The target is a response regulator from Desulfovibrionaceae, a protein with a CheY-like receiver domain and a winged-helix DNA-binding domain. The sequence used here may cover only one domain.

Target sequence: MLRALIVDDDPINTRFLVEILTPYAICDTAGNGHAGLEAFRRALTVGPPYDLILLDVMMPGLDGHRALEGMRHLEHVQGVPSSDAAKVIMISALDDPRTMYRAFFQGQAMSFLPKPFSSETVLQELRKFDLIDSAQ

The binder is a 92-residue minibinder that meets it with two helices.

Starting sequence: SKKKMKEKLKNMFDVFEEENEKEIKKEKKELLEKAKKEGLSEEEVKKRMEEKKESRKKQLPDVVLPYVETRYPGDPEVQKILQEVIEERKKQ

Computed backbone of the complex, before any changes:
Amino acid sequence: MLRALIVDDDPINTRFLVEILTPYAICDTAGNGHAGLEAFRRALTVGPPYDLILLDVMMPGLDGHRALEGMRHLEHVQGVPSSDAAKVIMISALDDPRTMYRAFFQGQAMSFLPKPFSSETVLQELRKFDLIDSAQ
Amino acid sequence: SKKKMKEKLKNMFDVFEEENEKEIKKEKKELLEKAKKEGLSEEEVKKRMEEKKESRKKQLPDVVLPYVETRYPGDPEVQKILQEVIEERKKQ
């Protein structure tokens, strides 16, 4: 079973994502970027590490790009090889290409999922990356 | 409209390529500093950075496709327009 961290400041989104992911993952949630980064740090140091991060871009305070930078820095400091790095899906209402570029090429996100999203589009991304069975 | 959608998708790719150029320039500067310590030639740095730029450019459809599928699910017109834009950019 996957271990997932959902970071979004909207509790409607976190509840929806937990409901979608519960058949496949044990989910933790964080309501802001700092809480998400702290949960990620604890999982890296105490264990087990998260396999999957769903990370909202637009959050007050520490935004999703900055949170992801922090997570990648923690992995680097802890000596986590890229093959073991957490798989990150960025979530955003923005259709701004600069936001998408930053997530993929600077933050090493695996995928970008625009809002609004559905259970189908979330699960399709998980299948695409072999996190759940593609036959489903 | 179809024309506005095609312009929107072209702009997404143009902005991606603009950001890629800026980031490659920054990474090239950082790699040149490291190369002085390791004896790597400036020619080899240029080659590696050009290869990285082209590799990221080739990955751009993989970034745009999930966005289109989520925003316009199952819309064959938008999918056709996206493929046209992708093919046109391959000829550059």
């Amino acid at each position: 079973m996957l271990r997932a961290l959902i970071v979004d400041d909207d509790p409607i989104n976190t509840r929806f994502l937990v409901e979608i992911l519960t058949p496949y993952a044990i989910c933790d949630t964080a309501g802001n970027g700092h809480a998400g980064l702290e949960a990620f740090r604890r999982a890296l140091t105490v264990g087990p590490p998260y396999d999957l991060i769903l990370l909202d871009v637009m959050m007050p305070g520490l935004d999703g790009h900055r949170a992801l930078e922090g997570m990648r820095h923690l992995e680097h400091v802890q000596g986590v090889p890229s093959s073991d790095a957490a798989k990150v899906i960025m979530i955003s209402a923005l259709d701004d290409p600069r936001t998408m570029y930053r997530a993929f090429f600077q933050g090493q996100a695996m995928s970008f999922l625009p809002k609004p999203f559905s259970s189908e589009t979330v699960l399709q991304e998980l299948r695409k990356f072999d996190l759940i069975d593609s036959a489903q | 409209s179809k024309k506005k959608m095609k312009e929107k998708l072209k702009n997404m790719f143009d902005v991606f390529e603009e950001e890629n150029e800026k980031e490659i320039k920054k990474e090239k500067k950082e790699l040149l500093e490291k190369a002085k310590k390791e004896g790597l030639s400036e020619e080899e740095v240029k080659k590696r950075m050009e290869e990285k730029k082209e590799s990221r450019k080739k990955q751009l459809p993989d970034v745009v496709l999930p966005y289109v599928e989520t925003r316009y699910p199952g819309d064959p017109e938008v999918q056709k327009i996206l493929q046209e834009v992708i093919e046109e950019r391959k000829k550059q």

The site centres on a target helix carrying Pro97, Arg98, Met100, Tyr101, Phe104, Phe105 and Gln106. Beside this largely hydrophobic surface lie Asp95 in a loop, a strand from Ser111 to Pro114, and another helix bearing Thr121, Glu125 and Lys128. Throughout, residues numbered 95 or higher are the target's, and all others are the binder's.

All structures and effects here are computed rather than measured, with each outcome drawn from a comparison of predicted interfaces. Each mutant is made from, and judged against, the best design so far, called the parent sequence.

## Mutant 1: E19M

Problem: Glu19, in the binder's first helix, lies against target Arg98 and Tyr101 and forms a salt bridge with the arginine. Is E19M likely to harm binding?

Solution: No, it is predicted to be neutral, and the parent sequence stays. Met19 loses the salt bridge but touches both residues, which suggests that packing can suffice here.

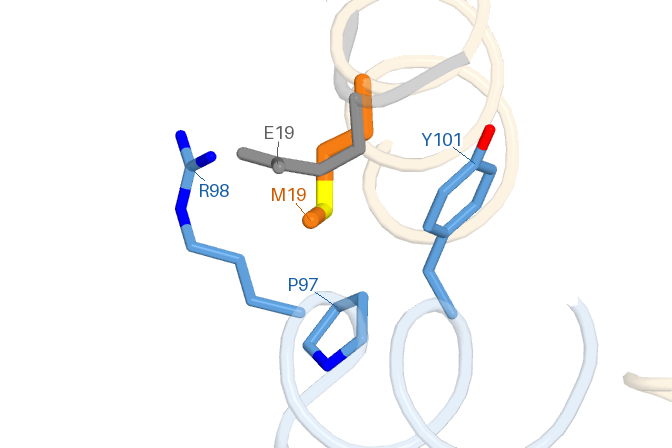
E19M beside target Pro97, Arg98 and Tyr101, with the old side chain in gray, the new one in orange and target residues in blue. Here and below, any dashes link polar atoms that lie close in one sampled model; the text counts only contacts that most of the models share.

## Mutant 2: P66N

Problem: Pro66, in the second helix, only grazes target Ser111, Phe112, Glu125 and Lys128. If only mutations that improve predicted binding are worth keeping, does P66N qualify?

Solution: It qualifies; predicted binding rises sharply, and P66N is carried forward. Asn66 rests against Phe104 and Phe112 and hydrogen-bonds to Ser111 and the Phe112 backbone. Proline has no side-chain amide to make such bonds. They probably outweigh the loss of binder Lys8's salt bridge to Asp95 and of Met12's contacts with Pro97 and Met100.

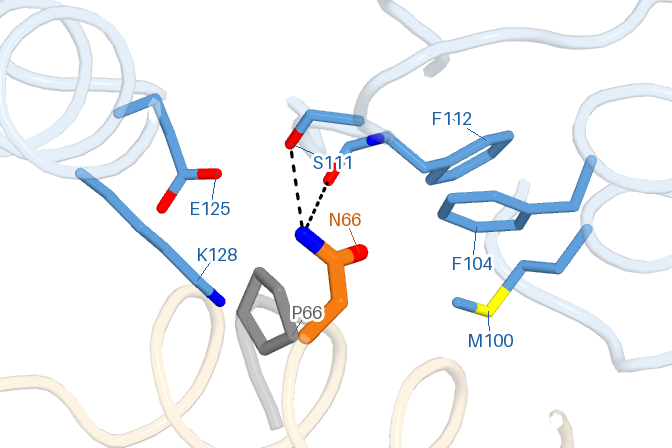
P66N with target Phe104, Ser111, Phe112 and Glu125.

## Mutant 3: E23D

Problem: Glu23, in the first helix, touches target Tyr101 and hydrogen-bonds to Gln106. Does E23D make the binder bind better?

Solution: No, predicted binding stays about the same, so Glu23 remains. The shorter Asp23 still touches Tyr101 and hydrogen-bonds to both residues, apparently an even exchange.

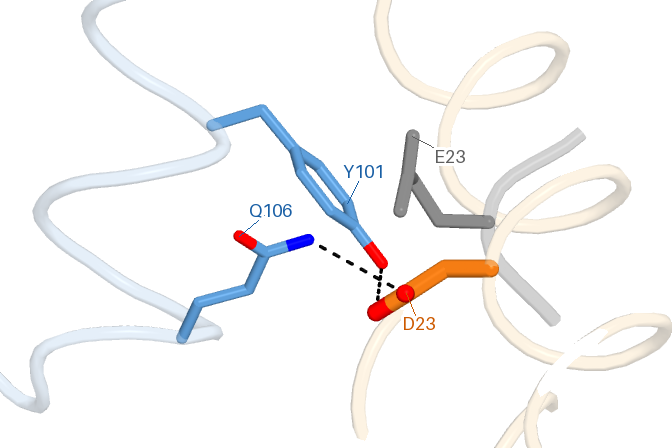
E23D with target Tyr101 and Gln106.

## Mutant 4: R56V

Problem: Arg56, in the second helix, hydrogen-bonds to target Tyr101 and leans on Phe105. What is the verdict on R56V: tighter, looser or the same?

Solution: The same, by prediction, and Arg56 stays. Val56 keeps the Phe105 contact without the hydrogen bond. Binder Met12 and Val15 gain contacts with Pro97 and Arg98 respectively, which may compensate.

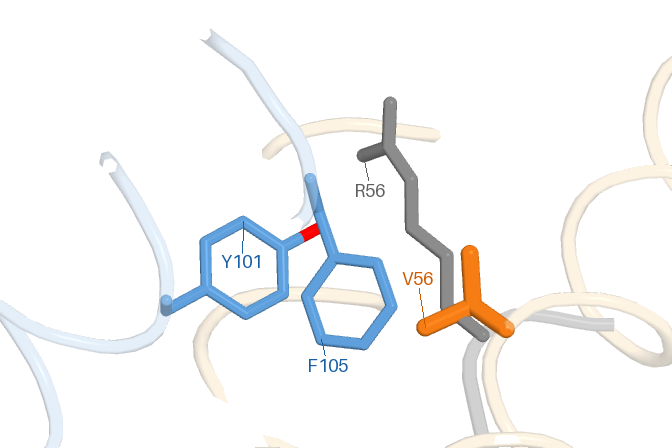
R56V with target Tyr101 and Phe105.

## Mutant 5: E23L

Problem: E23L puts a hydrophobic side chain where Glu23 meets target Tyr101 and hydrogen-bonds to Gln106. Is this a neutral change for binding?

Solution: Yes, it is modelled as neutral and is not kept. Leu23 lies against both residues, so a polar group seems optional. Elsewhere, binder Arg56 loses its hydrogen bond to Tyr101, while gains include a salt bridge from Glu18 to Arg98.

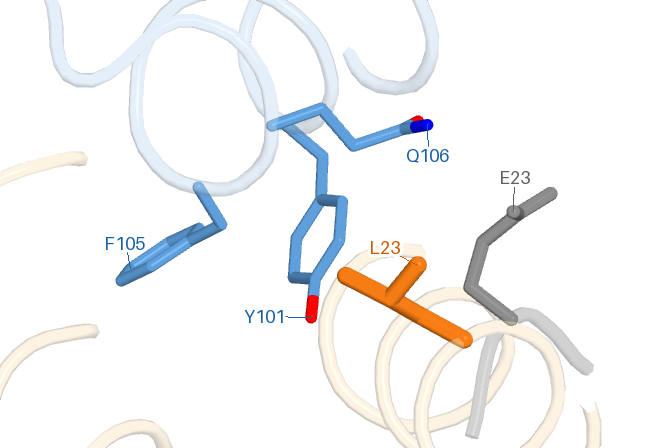
E23L with target Tyr101, Phe105 and Gln106.

## Mutant 6: R71M

Problem: Arg71, in the second helix, forms a salt bridge with target Asp95. True or false: with R71M, the binder no longer binds as well as the parent sequence.

Solution: True, it is predicted to bind far less well, and Arg71 stays. Met71 touches Pro114 but cannot pair with Asp95, and binder Asn66 loses its Phe104 contact and its bond to the Phe112 backbone. These losses probably explain the drop, even though Lys8 and Met12 recover their starting contacts.

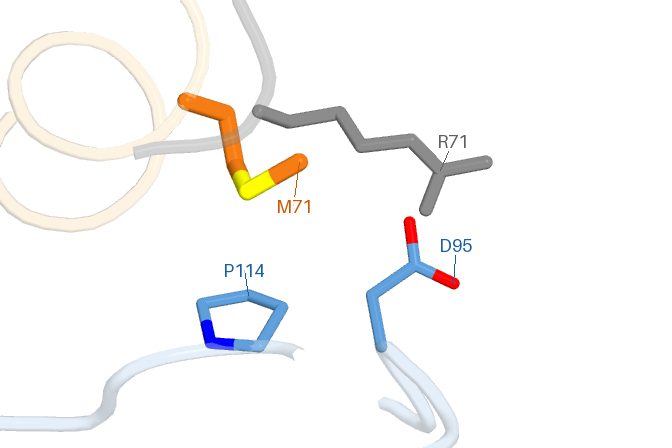
R71M with target Asp95 and Pro114.

## Mutant 7: E19K

Problem: In the current parent sequence, Glu19 rests against target Arg98 and Tyr101 without a salt bridge. Is E19K likely to be harmful?

Solution: Yes, it is predicted to be very harmful and is dropped. The mutant cannot be placed reliably on the target, so its contacts are unknown. Since uncharged methionine is tolerated here, repulsion between Lys19 and Arg98 is a plausible cause.

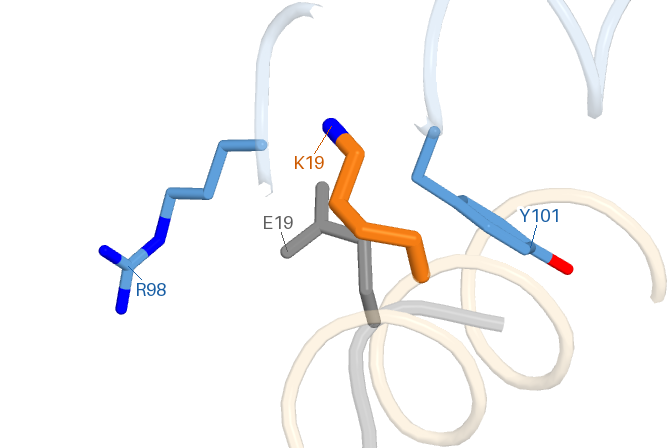
E19K with target Arg98 and Tyr101.

## Mutant 8: R56L

Problem: R56L replaces the arginine that bonds to target Tyr101 and touches Phe105. On a budget that covers only improvements, does it qualify?

Solution: It does not; computed binding falls steeply, and the parent sequence stands. Leu56 still touches Phe105, and binder Met12 and Val15 gain contacts, but Glu23 loses Tyr101 and Gln106, and Asn66 loses Phe104. Valine also lacks arginine's charge and hydrogen bond yet is tolerated, so leucine's shape may be shifting how the binder sits.

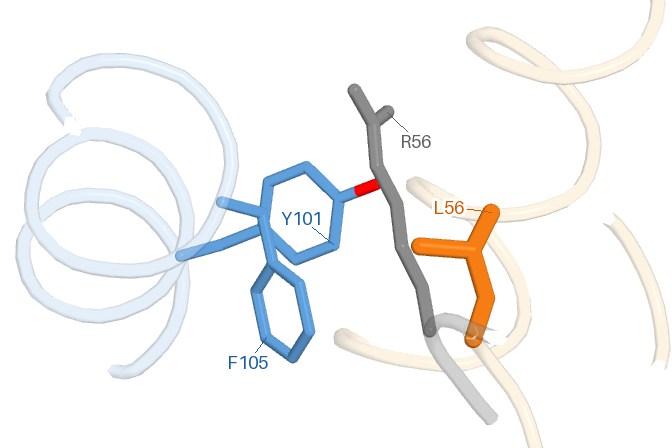
R56L with target Tyr101 and Phe105.

## Mutant 9: L60M

Problem: Leu60, in the second helix, sits against target Phe105. Does L60M improve binding?

Solution: Yes, predicted binding goes up, and L60M joins P66N in the parent sequence. Met60 touches the same ring, and binder Met12 regains Pro97. A flexible, unbranched side chain may fit Phe105 more comfortably, though the contacts alone say little about why.

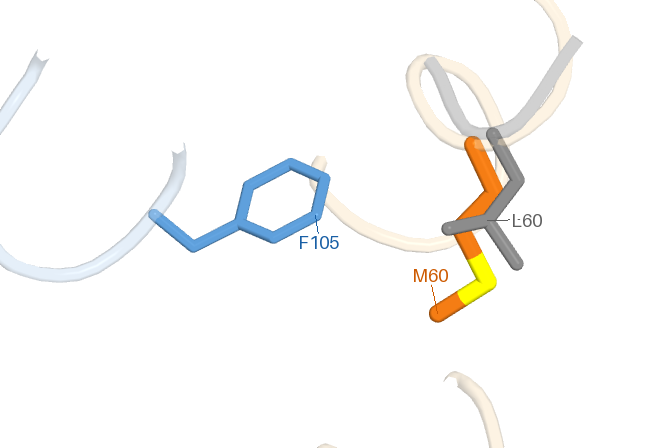
L60M with target Phe105.

## Mutant 10: R56N

Problem: R56N puts a short amide where Arg56 reaches target Tyr101 and Phe105. Is binding tighter, looser or the same?

Solution: The same, as modelled, so Arg56 is retained. Asn56 keeps the Phe105 contact and gives up the Tyr101 hydrogen bond, a further sign that this bond is dispensable.

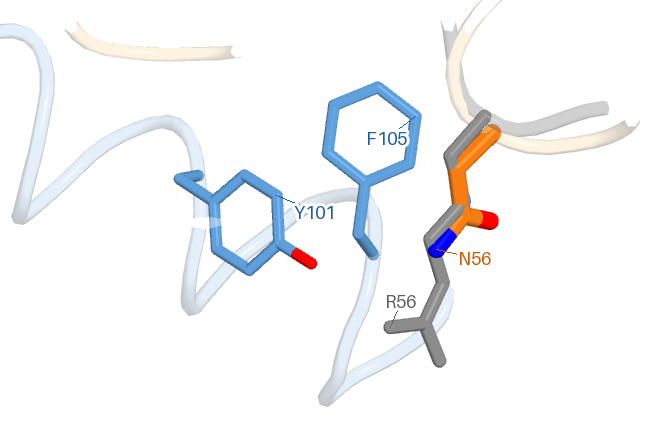
R56N with target Tyr101 and Phe105.

## Mutant 11: M12F

Problem: Met12, in the first helix, touches target Pro97. Is M12F neutral as far as binding goes?

Solution: Yes, the prediction is neutral, and Met12 stays. Phe12 reaches Met100 as well as Pro97, but extra hydrophobic contact at this spot seems to add little.

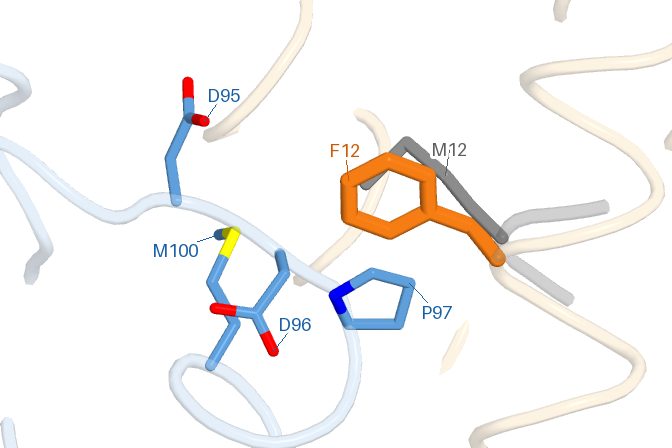
M12F with target Asp95, Asp96, Pro97 and Met100.

## Mutant 12: F16Y

Problem: Phe16, in the first helix, nestles among target Pro97, Met100 and Tyr101. True or false: the F16Y mutant binds less well than the parent sequence.

Solution: True, predicted binding is much weaker, and the mutation is discarded. Tyr16 keeps Pro97 and Tyr101 but loses Met100, while binder Asn66 loses a hydrogen bond to Glu125. The added hydroxyl is probably too bulky or too polar for this hydrophobic patch.

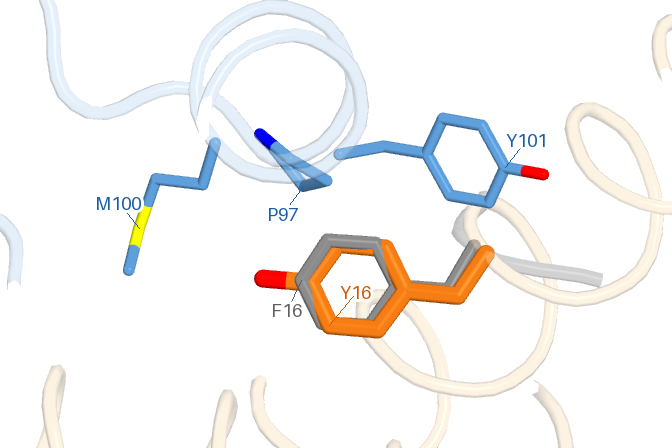
F16Y with target Pro97, Met100 and Tyr101.

## Mutant 13: E18W

Problem: Glu18, in the first helix, only brushes target Arg98 in the parent sequence. Is E18W likely to hurt binding?

Solution: Yes, it is predicted to be harmful, so Glu18 stays. Trp18 finds no stable contact with the target. Removing a negative charge near Arg98 may cost some attraction, with no packing gained in return.

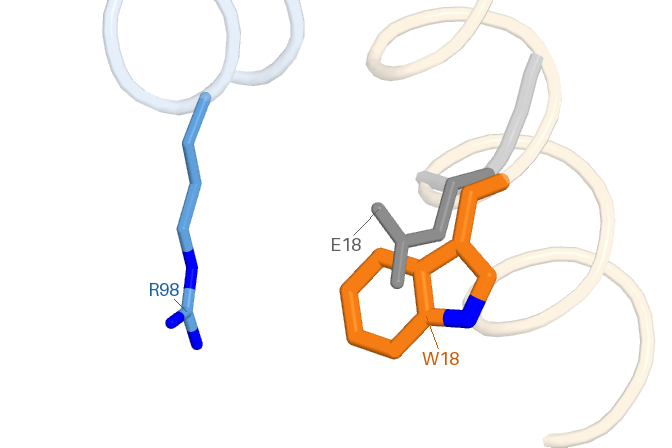
E18W with target Arg98.

## Mutant 14: R71K

Problem: R71K changes the binder's salt-bridge partner for target Asp95 from arginine to lysine. If only gains in binding count, does it qualify?

Solution: It does not; predicted binding is flat, and Arg71 remains. Lys71 preserves the salt bridge and touches Pro114, while binder Met60 loses Phe105. Set beside R71M, this suggests that positive charge is what matters here.

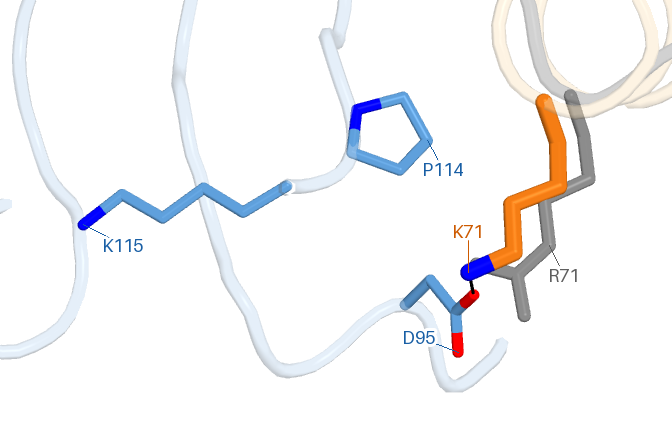
R71K with target Asp95, Pro114 and Lys115.

## Mutant 15: E23I

Problem: Glu23 now lies against target Tyr101 and Gln106, hydrogen-bonding to the latter. Does E23I give better binding?

Solution: No, computed binding is about level, and the parent sequence is unchanged. Ile23 touches both residues without the hydrogen bond. As with aspartate and leucine, simple contact appears to be enough.

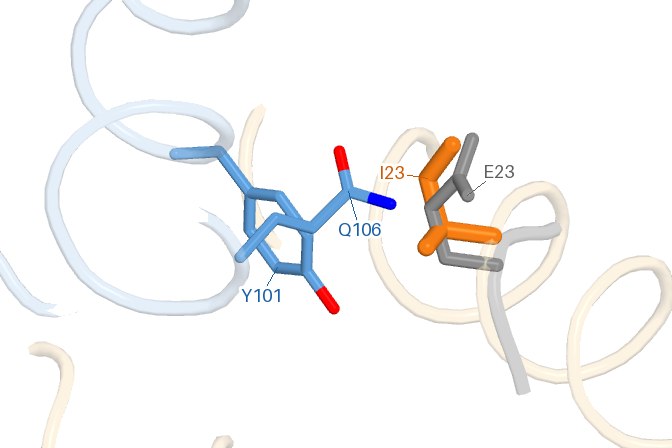
E23I with target Tyr101 and Gln106.

## Mutant 16: Q59R

Problem: Gln59, in the second helix, rests on target Phe105. What is the verdict on Q59R: tighter, looser or unchanged?

Solution: Essentially unchanged in the prediction, so Gln59 stays. Arg59 rests on the same ring, and its charge gains no salt bridge, which may be why little changes.

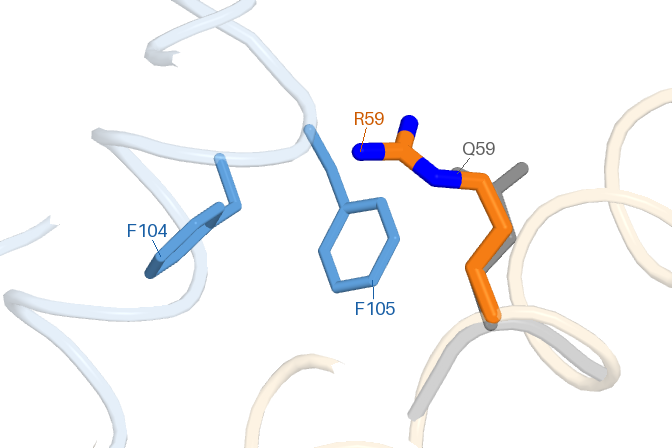
Q59R with target Phe104 and Phe105.

## Mutant 17: F16A

Problem: F16A removes the ring that contacts target Pro97, Met100 and Tyr101. Is the change neutral?

Solution: No, it is predicted to be strongly detrimental and is set aside. Ala16 scarcely reaches Tyr101 and probably leaves a gap. New contacts from binder Lys8, Met12 and Met60 do not make up for it.

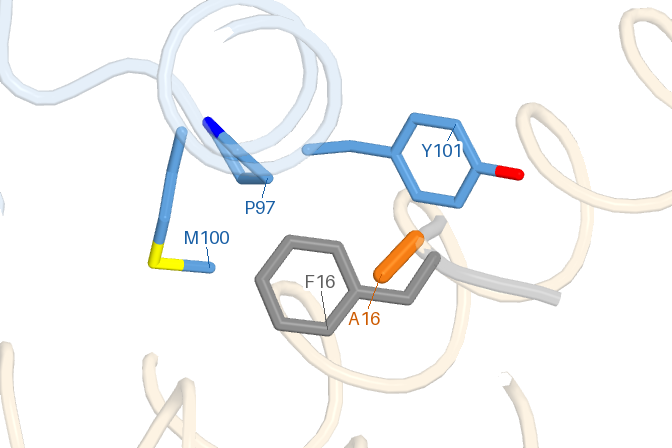
F16A with target Pro97, Met100 and Tyr101.

## Mutant 18: V63I

Problem: Val63, in the second helix, sits against target Phe104 and Phe105. True or false: with V63I, binding falls below that of the parent sequence.

Solution: False; it is expected to bind about as well, and Val63 stays. Ile63 touches both rings. Binder Met12 gains Met100 while Met60 loses Phe105 and Asn66 loses Phe104, so the extra bulk seems merely to redistribute contacts.

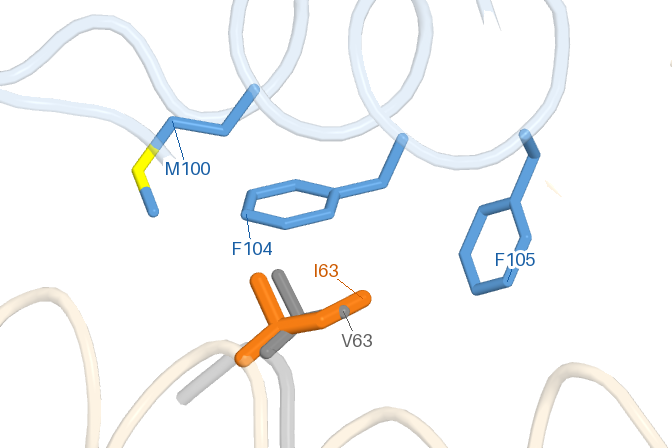
V63I with target Met100, Phe104 and Phe105.

## Mutant 19: F16L

Problem: F16L puts an aliphatic side chain where Phe16 meets target Pro97, Met100 and Tyr101. Is it likely to harm binding?

Solution: No, it is predicted to be beneficial and is carried forward. Leu16 keeps Pro97 and Tyr101 but not Met100, which binder Val63 now touches, and Asn66 regains packing against Phe112. Leucine may fill space that alanine leaves empty while letting the binder settle better than either aromatic ring does.

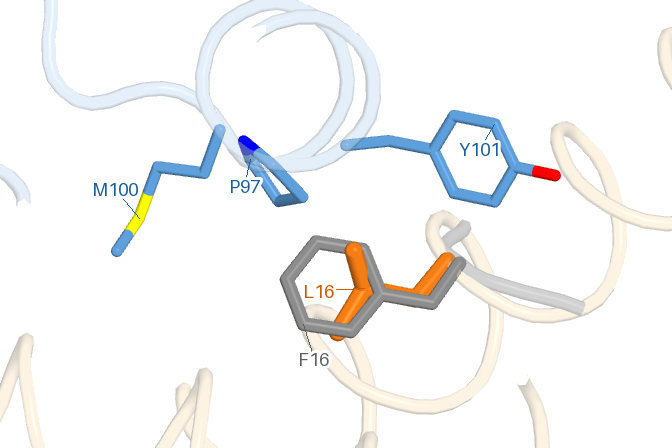
F16L with target Pro97, Met100 and Tyr101.

## What this target wants

The best design overall carries F16L, L60M and P66N. Its predicted interface is confident and ranks far above that of the start.

Final sequence: SKKKMKEKLKNMFDVLEEENEKEIKKEKKELLEKAKKEGLSEEEVKKRMEEKKESRKKQMPDVVLNYVETRYPGDPEVQKILQEVIEERKKQ

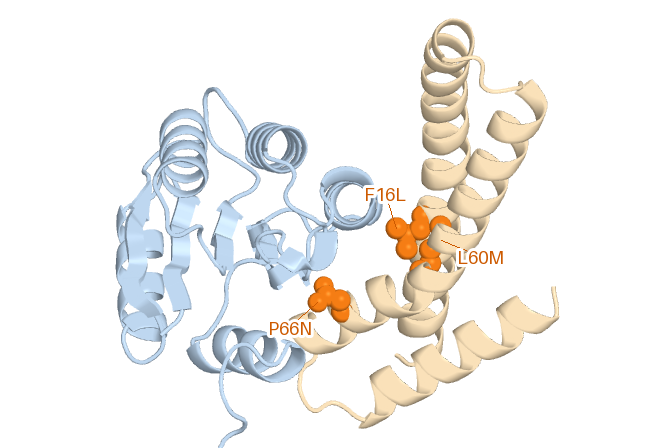
The whole final complex, with the target in pale blue, the binder in pale orange and side chains that differ from the start as orange spheres.

The predictions favor a binder that covers the target's hydrophobic helix with side chains of well-matched size. Leucine does best of those tried at binder position 16, against Pro97 and Tyr101. Methionine is preferred to leucine at 60, against Phe105, and either valine or isoleucine serves at 63, against Phe104 and Phe105.

Around that core, they favor specific polar partners: asparagine at binder position 66, to hydrogen-bond with the target strand at Ser111 and Phe112, and arginine or lysine at 71, to pair with Asp95. Positions 12, 23 and 59 accept the replacements tried without a predicted gain.

The predictions argue against alanine or tyrosine at binder position 16, methionine in place of the positive charge at 71, and lysine at 19 or tryptophan at 18, both near target Arg98. They also disfavor leucine at 56 while tolerating valine and asparagine, so one acceptable hydrophobic residue does not vouch for another.